The target is a DUF4174 domain-containing protein from an Acidobacteriota bacterium. Its site is a partly hydrophobic sheet of strands, bordered by loops and a helix bearing charged side chains. The binder is a 63-residue minibinder.

Target: MHRASALLLLAVLYPASAPAASCPNVSIHPGVSTIFLQTDFGEKDAASKAYVAGFQEAIKKSTAYCVVEDPRAALFALNLAGIDIAEDHERAALSLVIISEKGTLISHFIRLSSIDNIEKNTQDDMIKVDRMIQRFNRHR

Starting binder: MTKEEAEKLDEFVRKRYYELAKYLKINLPKNATIKELIKIIKEFEDEDPEEIIKVLEKLEKEE

Predicted starting complex, target first:
Amino acid sequence: MHRASALLLLAVLYPASAPAASCPNVSIHPGVSTIFLQTDFGEKDAASKAYVAGFQEAIKKSTAYCVVEDPRAALFALNLAGIDIAEDHERAALSLVIISEKGTLISHFIRLSSIDNIEKNTQDDMIKVDRMIQRFNRHR
Amino acid sequence: MTKEEAEKLDEFVRKRYYELAKYLKINLPKNATIKELIKIIKEFEDEDPEEIIKVLEKLEKEE
């Protein structure tokens, strides 16, 4: 299998030496949270791919978050897995895990999404992610 | 939802929840029901996955 489990992916994320990436939508300032995003879906999972692309766009539109390519620079790791459950690839199951810099599990959710509802669902889910991260920051 | 779709969903959900339990160092029974899996990780769920629970409970009852 070409993808590791969520736990193994987190372990792989911490080895040295990925190149630093710039945050294309925001300057890095106090109050902006850096995110490392991992995705896990099959090459033929069209609905899962569409959801992932929509979720990435929702992050990019945020002023509070910046995606980094180096997991050592991230305050949070998001692991987003998906599988198309319909044979026509119009519906997927998605699972998102939110992990702090220190490895604490912040939250998890799982949902179904049709390809027709991707934009709404990714917007809603990013609001949920932001809420969970804000709650975690208040109770550190 | 077809039976084949429900079976794919079951496999995916169980894989993710067992991975989460392993990360949290929680022992899960091999044949846990979907509700048992959810209870173990419930404090980390933002909201209950009611639609998914309904589908997978129906699948479990057919066996």

Nothing here comes from a binding measurement; every structure and effect is predicted. Each variant changes the best binder so far, called the parent sequence.

## Variant 1: E45L+E47Q

Engineered into the parent sequence, E45L+E47Q is predicted to loosen binding. Leucine at loop position 45 still touches target H108 but cannot hydrogen bond to it. Q47, on the binder's short strand, trades a salt bridge with target K128 for packing on F109 and M132. Binder F44 also loses its backbone hydrogen bonds to the target. Either change could be responsible.

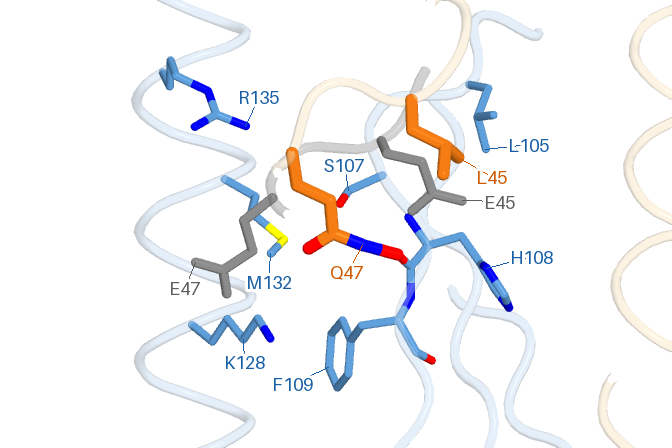
E45L+E47Q near target H108, F109 and K128, with the old binder overlaid on the new pose (old side chains gray, new orange, target blue). Only one of the repeated predictions is pictured each time, with dashes for its possible hydrogen bonds; the text goes by what most predictions agree on, which may be fewer bonds.

## Variant 2: F44K

In the F44K variant, the modelled interaction is weakened. F44, in binder helix 2, lies against target L105, and its backbone hydrogen bonds to S107 and H108. Lysine keeps no steady contact and the binder shifts, suggesting that the ring helps seat this segment.

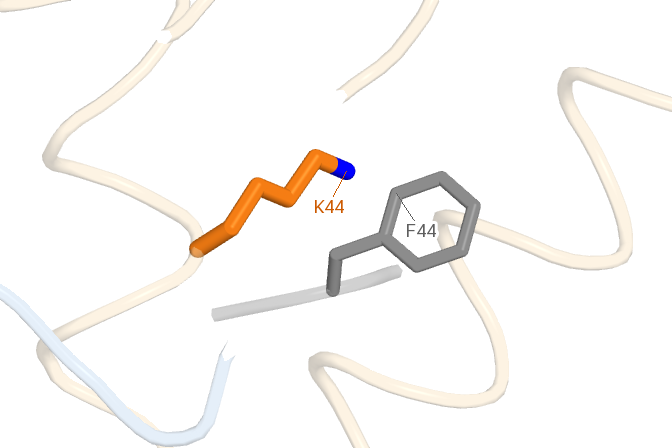
F44K, with the old binder overlaid on the new pose and no target residue near enough to draw.

## Variant 3: E5L+V13K

The E5L+V13K variant is predicted to be a far weaker binder than the parent sequence. In helix 1, E5 forms a salt bridge with target R91, and V13 rests on target I110. The changes remove that charge pair and put a charge against a hydrophobic surface. Either might explain why no reliable pose emerges.

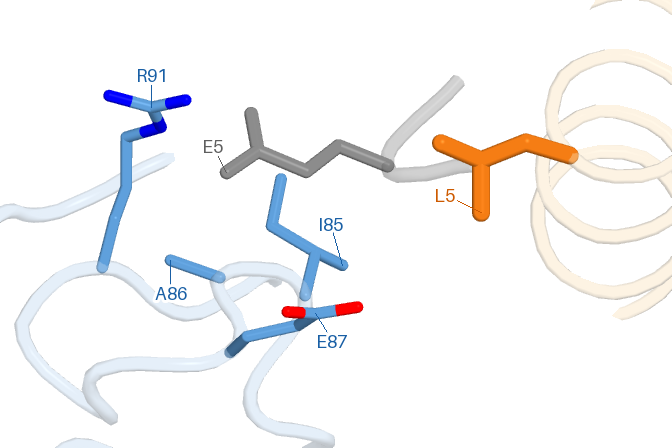
E5L overlaid on the parent's pose, near target I85, A86 and R91.

## Variant 4: Y23R

Introducing Y23R loosens predicted binding. Y23, late in helix 1, touches target I99 and hydrogen bonds to the G103 backbone. Arginine keeps only the I99 contact, and its charge may suit this nonpolar patch poorly.

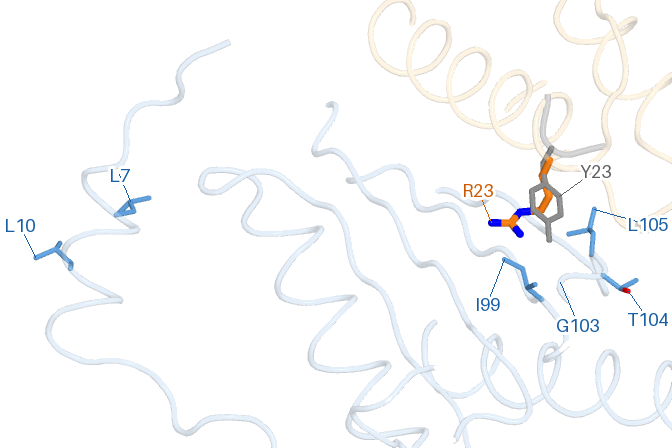
Y23R near target I99, G103 and L105.

## Variant 5: L9M+K22R

With L9M+K22R, the computed interaction is greatly weakened. In helix 1, M9 keeps leucine's contact with target L112 and adds A93, while neither residue at 22 steadily touches the target. However, the binder shifts, and its L20 and F44 leave target L105. The local contacts do not explain this.

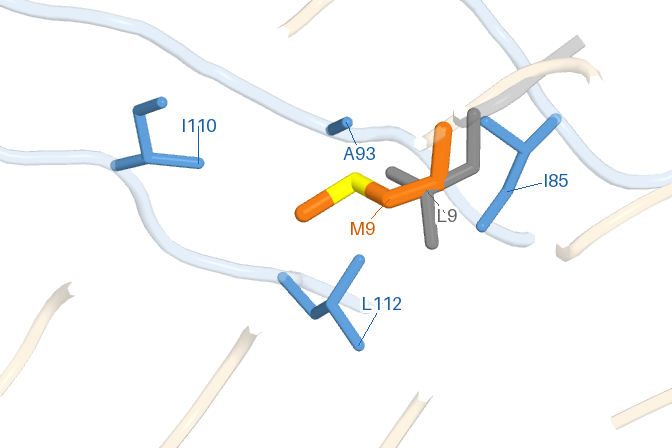
L9M near target A93 and L112.

## Variant 6: E5R

The E5R variant is expected to bind far more weakly than the parent sequence. Glutamate here lies against target I85 and A86 and pairs with R91; with arginine, the binder finds no dependable pose. Losing the salt bridge and setting two positive charges together is a likely cause.

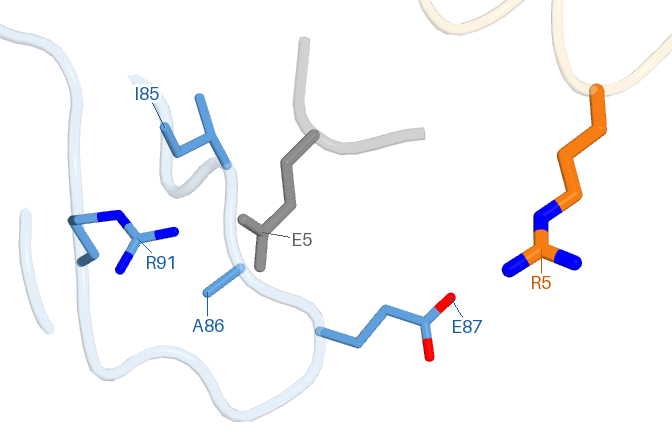
E5R overlaid on the parent's pose, near target I85, E87 and R91.

## Variant 7: L20Y

Placed in the parent sequence, L20Y sharply loosens predicted binding. L20, in helix 1, nestles among target V97, L105 and H108. Tyrosine gains a hydrogen bond to target S95 but leaves L105, and binder F44 loses its backbone hydrogen bonds. The rigid ring probably fits this space badly.

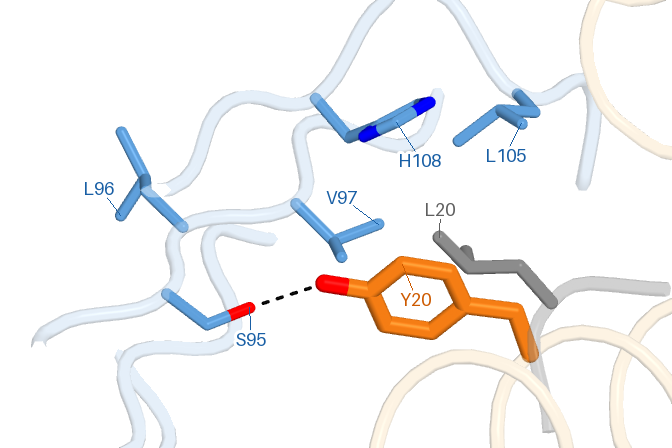
L20Y near target S95, V97, L105 and H108.

## Variant 8: F44L

In the F44L variant, the predicted interaction is weakened. As with lysine, position 44 loses its hold on target L105, S107 and H108, and the pose moves. Hydrophobicity alone seems insufficient here; phenylalanine's size or shape may matter.

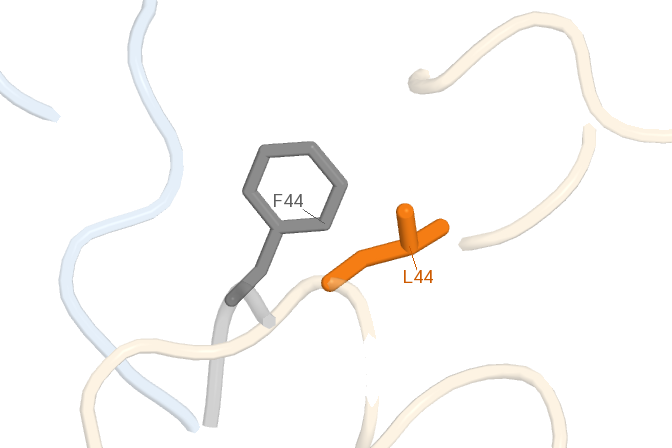
F44L, with the old binder overlaid on the new pose and no target residue within drawing range.

## Variant 9: L20M

The L20M variant is predicted to be a stronger binder than the parent sequence. Methionine touches the same target residues as leucine: V97, L105 and H108. Elsewhere, binder D46 gains a hydrogen bond to target S107, while F44 leaves L105. A flexible, unbranched chain may fit better than leucine or tyrosine. L20M is carried forward.

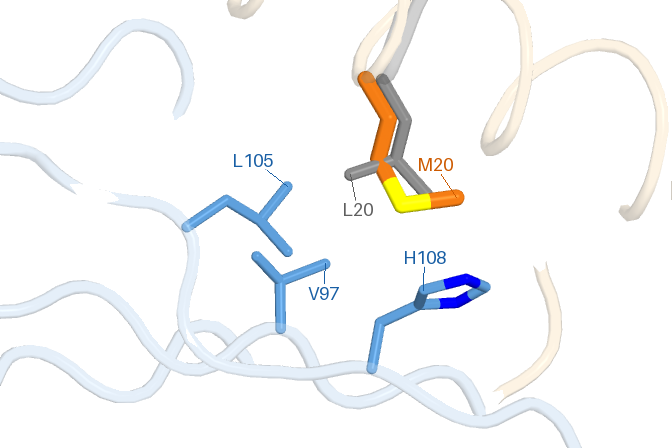
L20M among target V97, L105 and H108.

## Variant 10: E45I+P49A

Added to the new parent sequence, E45I+P49A tightens predicted binding. In that parent, E45 touches target F109 and the I110 backbone; isoleucine instead settles against L105, I106 and S107. Loop residue A49 only grazes target I110, where proline has no steady contact.

Binder D46 now forms backbone hydrogen bonds with target I106 and H108, as one strand does with another in a sheet. New hydrophobic packing, a backbone freed of proline, or both may allow this. Both changes are carried forward.

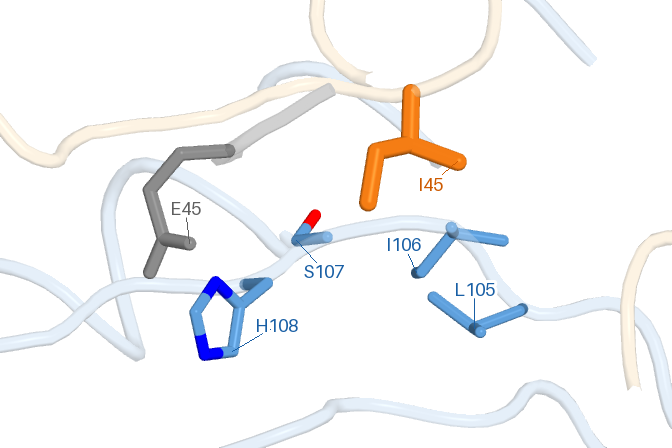
E45I near target L105, I106 and S107, with the old binder overlaid on the new pose.

## Variant 11: Y23R+I45E

With Y23R+I45E, the modelled interaction is much weakened. R23 keeps target I99 but loses G103 and L105. E45 has none of isoleucine's steady contacts, and binder D46 loses its backbone bond to target I106. Both changes put charge where hydrophobic side chains meet L105. Y23R was unfavorable alone, so the restored glutamate need not explain the whole loss.

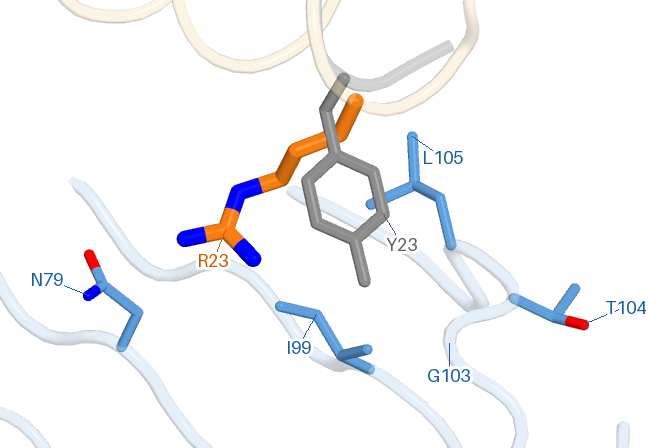
Y23R near target I99, G103 and L105.

## Variant 12: Y17R+E51D

The Y17R+E51D variant is computed to bind far more weakly than the parent sequence. Y17, in helix 1, lies on target H108. E51, in helix 3, pairs with target R111 and hydrogen bonds to the L112 backbone. The variant has no reliable pose, so lost ring packing and aspartate's shorter reach remain only possible causes.

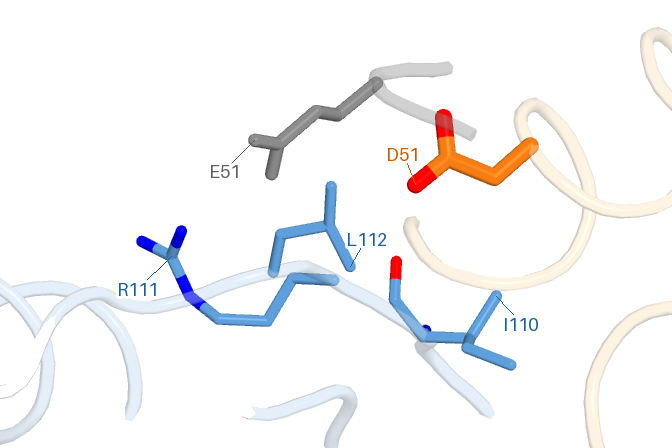
E51D overlaid on the parent's pose, near target R111 and L112.

## Variant 13: K8R+Y17N

Introducing K8R+Y17N greatly loosens predicted binding. In helix 1, R8 moves lysine's hydrogen bond from the target's D84 backbone to that of I85 and adds a salt bridge with E87. N17 only brushes target H108, and binder R16 loses its bond to the target's S95 backbone. Losing the tyrosine is a plausible cause, though it is never changed alone.

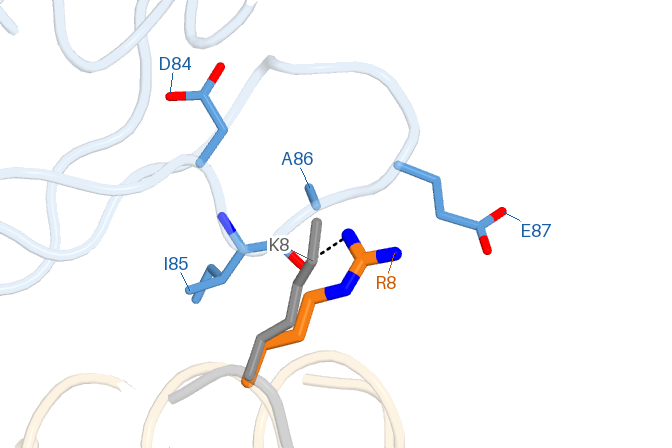
K8R near target D84, I85 and E87.

## Variant 14: M20L+I45A

In the M20L+I45A variant, the predicted interaction is greatly weakened. L20 keeps methionine's partners, but the small A45 reaches only target L105, giving up I106 and S107. Binder Y23 also leaves target G103 and L105. Leucine already fared worse than methionine at 20, and reduced packing at 45 may add to the loss.

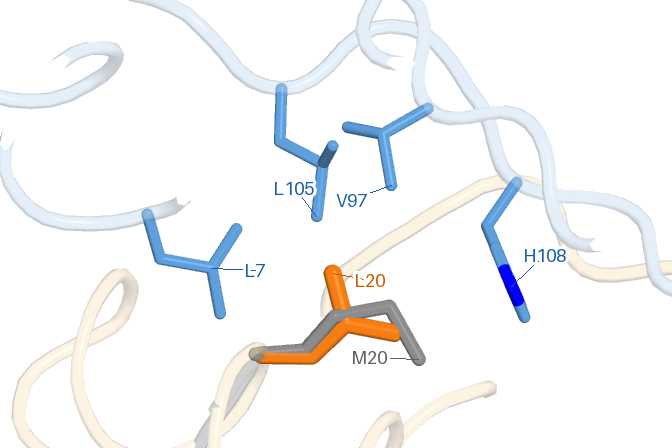
M20L near target V97, L105 and H108, with the old binder overlaid on the new pose.

## Variant 15: F12Y+R16A

The F12Y+R16A variant is predicted to be a far weaker binder than the parent sequence. In mid-helix 1, F12 covers target A81, G82, I83, A93, L94, S95 and I110, while R16 hydrogen bonds to N79 and S95. No trustworthy pose remains. Burying a hydroxyl could be costly, as could removing arginine's bonds, and this variant cannot separate them.

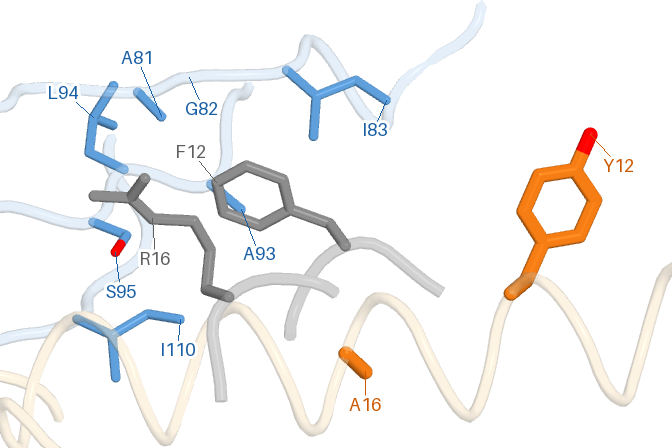
F12Y+R16A overlaid on the parent's pose, near target A81, I83, A93 and S95.

## Variant 16: E47D

Engineered into the parent sequence, E47D is predicted to preserve binding. On the binder's strand, aspartate touches and hydrogen bonds to target H108 just as glutamate does, so either length appears adequate. The change is not kept.

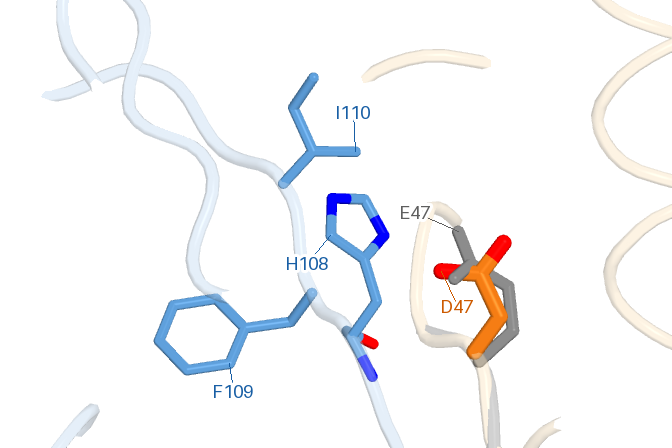
E47D near target H108 and F109.

## Variant 17: K8N+E51F

With K8N+E51F, the computed interaction is much weakened. N8 loses lysine's contacts with target D84 and I85, F51 loses glutamate's with R111 and L112, and the binder shifts. The long, charged side chains probably help position helices 1 and 3, though their separate contributions are unknown.

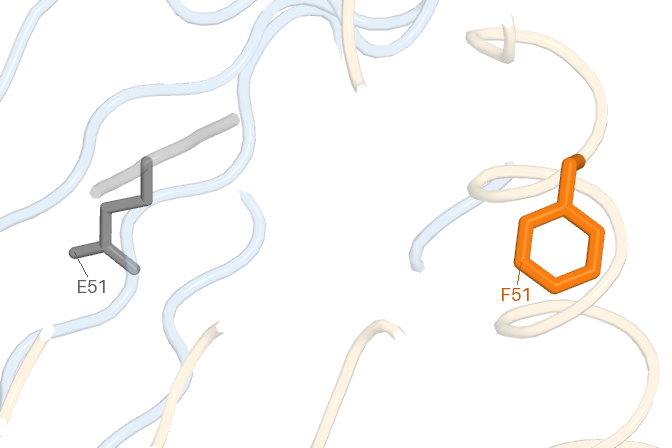
E51F, with the old binder overlaid on the new pose and no target residue close enough to show.

## Variant 18: Y23I

The Y23I variant is about equal to the parent sequence in predicted binding. Isoleucine keeps target L105 but gives up I99 and the G103 hydrogen bond. Taken with Y23R, this suggests that hydrophobic character matters more here than that bond. The change is not kept.

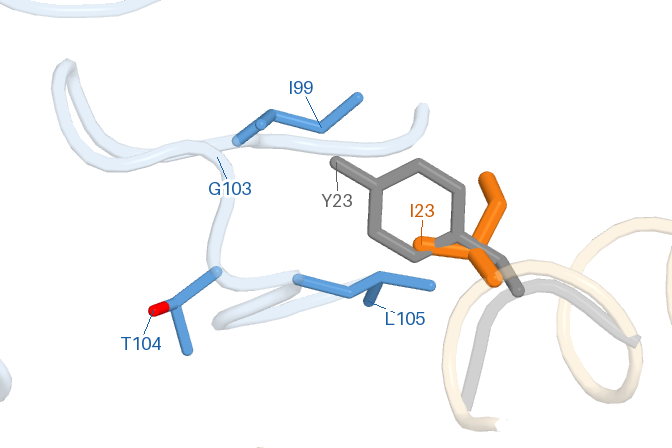
Y23I near target I99, G103 and L105.

## What this target wants

The best design carries L20M+E45I+P49A and is predicted to bind far better than the starting binder.

Final binder: MTKEEAEKLDEFVRKRYYEMAKYLKINLPKNATIKELIKIIKEFIDEDAEEIIKVLEKLEKEE

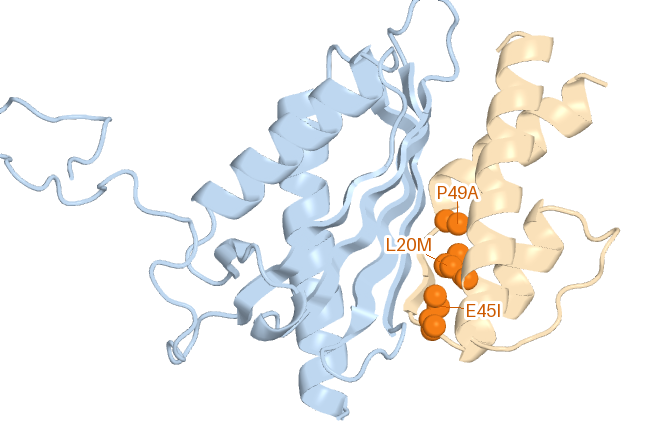
The final complex, with the target pale blue, the binder pale orange and the changed side chains as orange spheres.

The predictions favor a helix laid across the target's sheet. Binder F12 supplies broad nonpolar contact, R16 bonds to target N79 and S95, and V13 and Y17 cover I110 and H108, although these were only changed in pairs. Around target L105, the predictions favor flexible methionine at binder position 20, tyrosine or isoleucine at 23, and isoleucine at 45, tested together with alanine at 49.

Binder residues 46 to 48 form a strand that bonds to the target's backbone, with either acidic residue accepted at 47. Charge pairs line the edges: binder E5, D46, D48 and E51 meet target R91, R135, K128 and R111, respectively.

The predictions argue against reversing the charge at binder position 5, putting tyrosine at 20 or arginine at 23, and replacing F44 with lysine or leucine. They also caution against judging a change by one new hydrogen bond or salt bridge, which can accompany a much poorer modelled interface.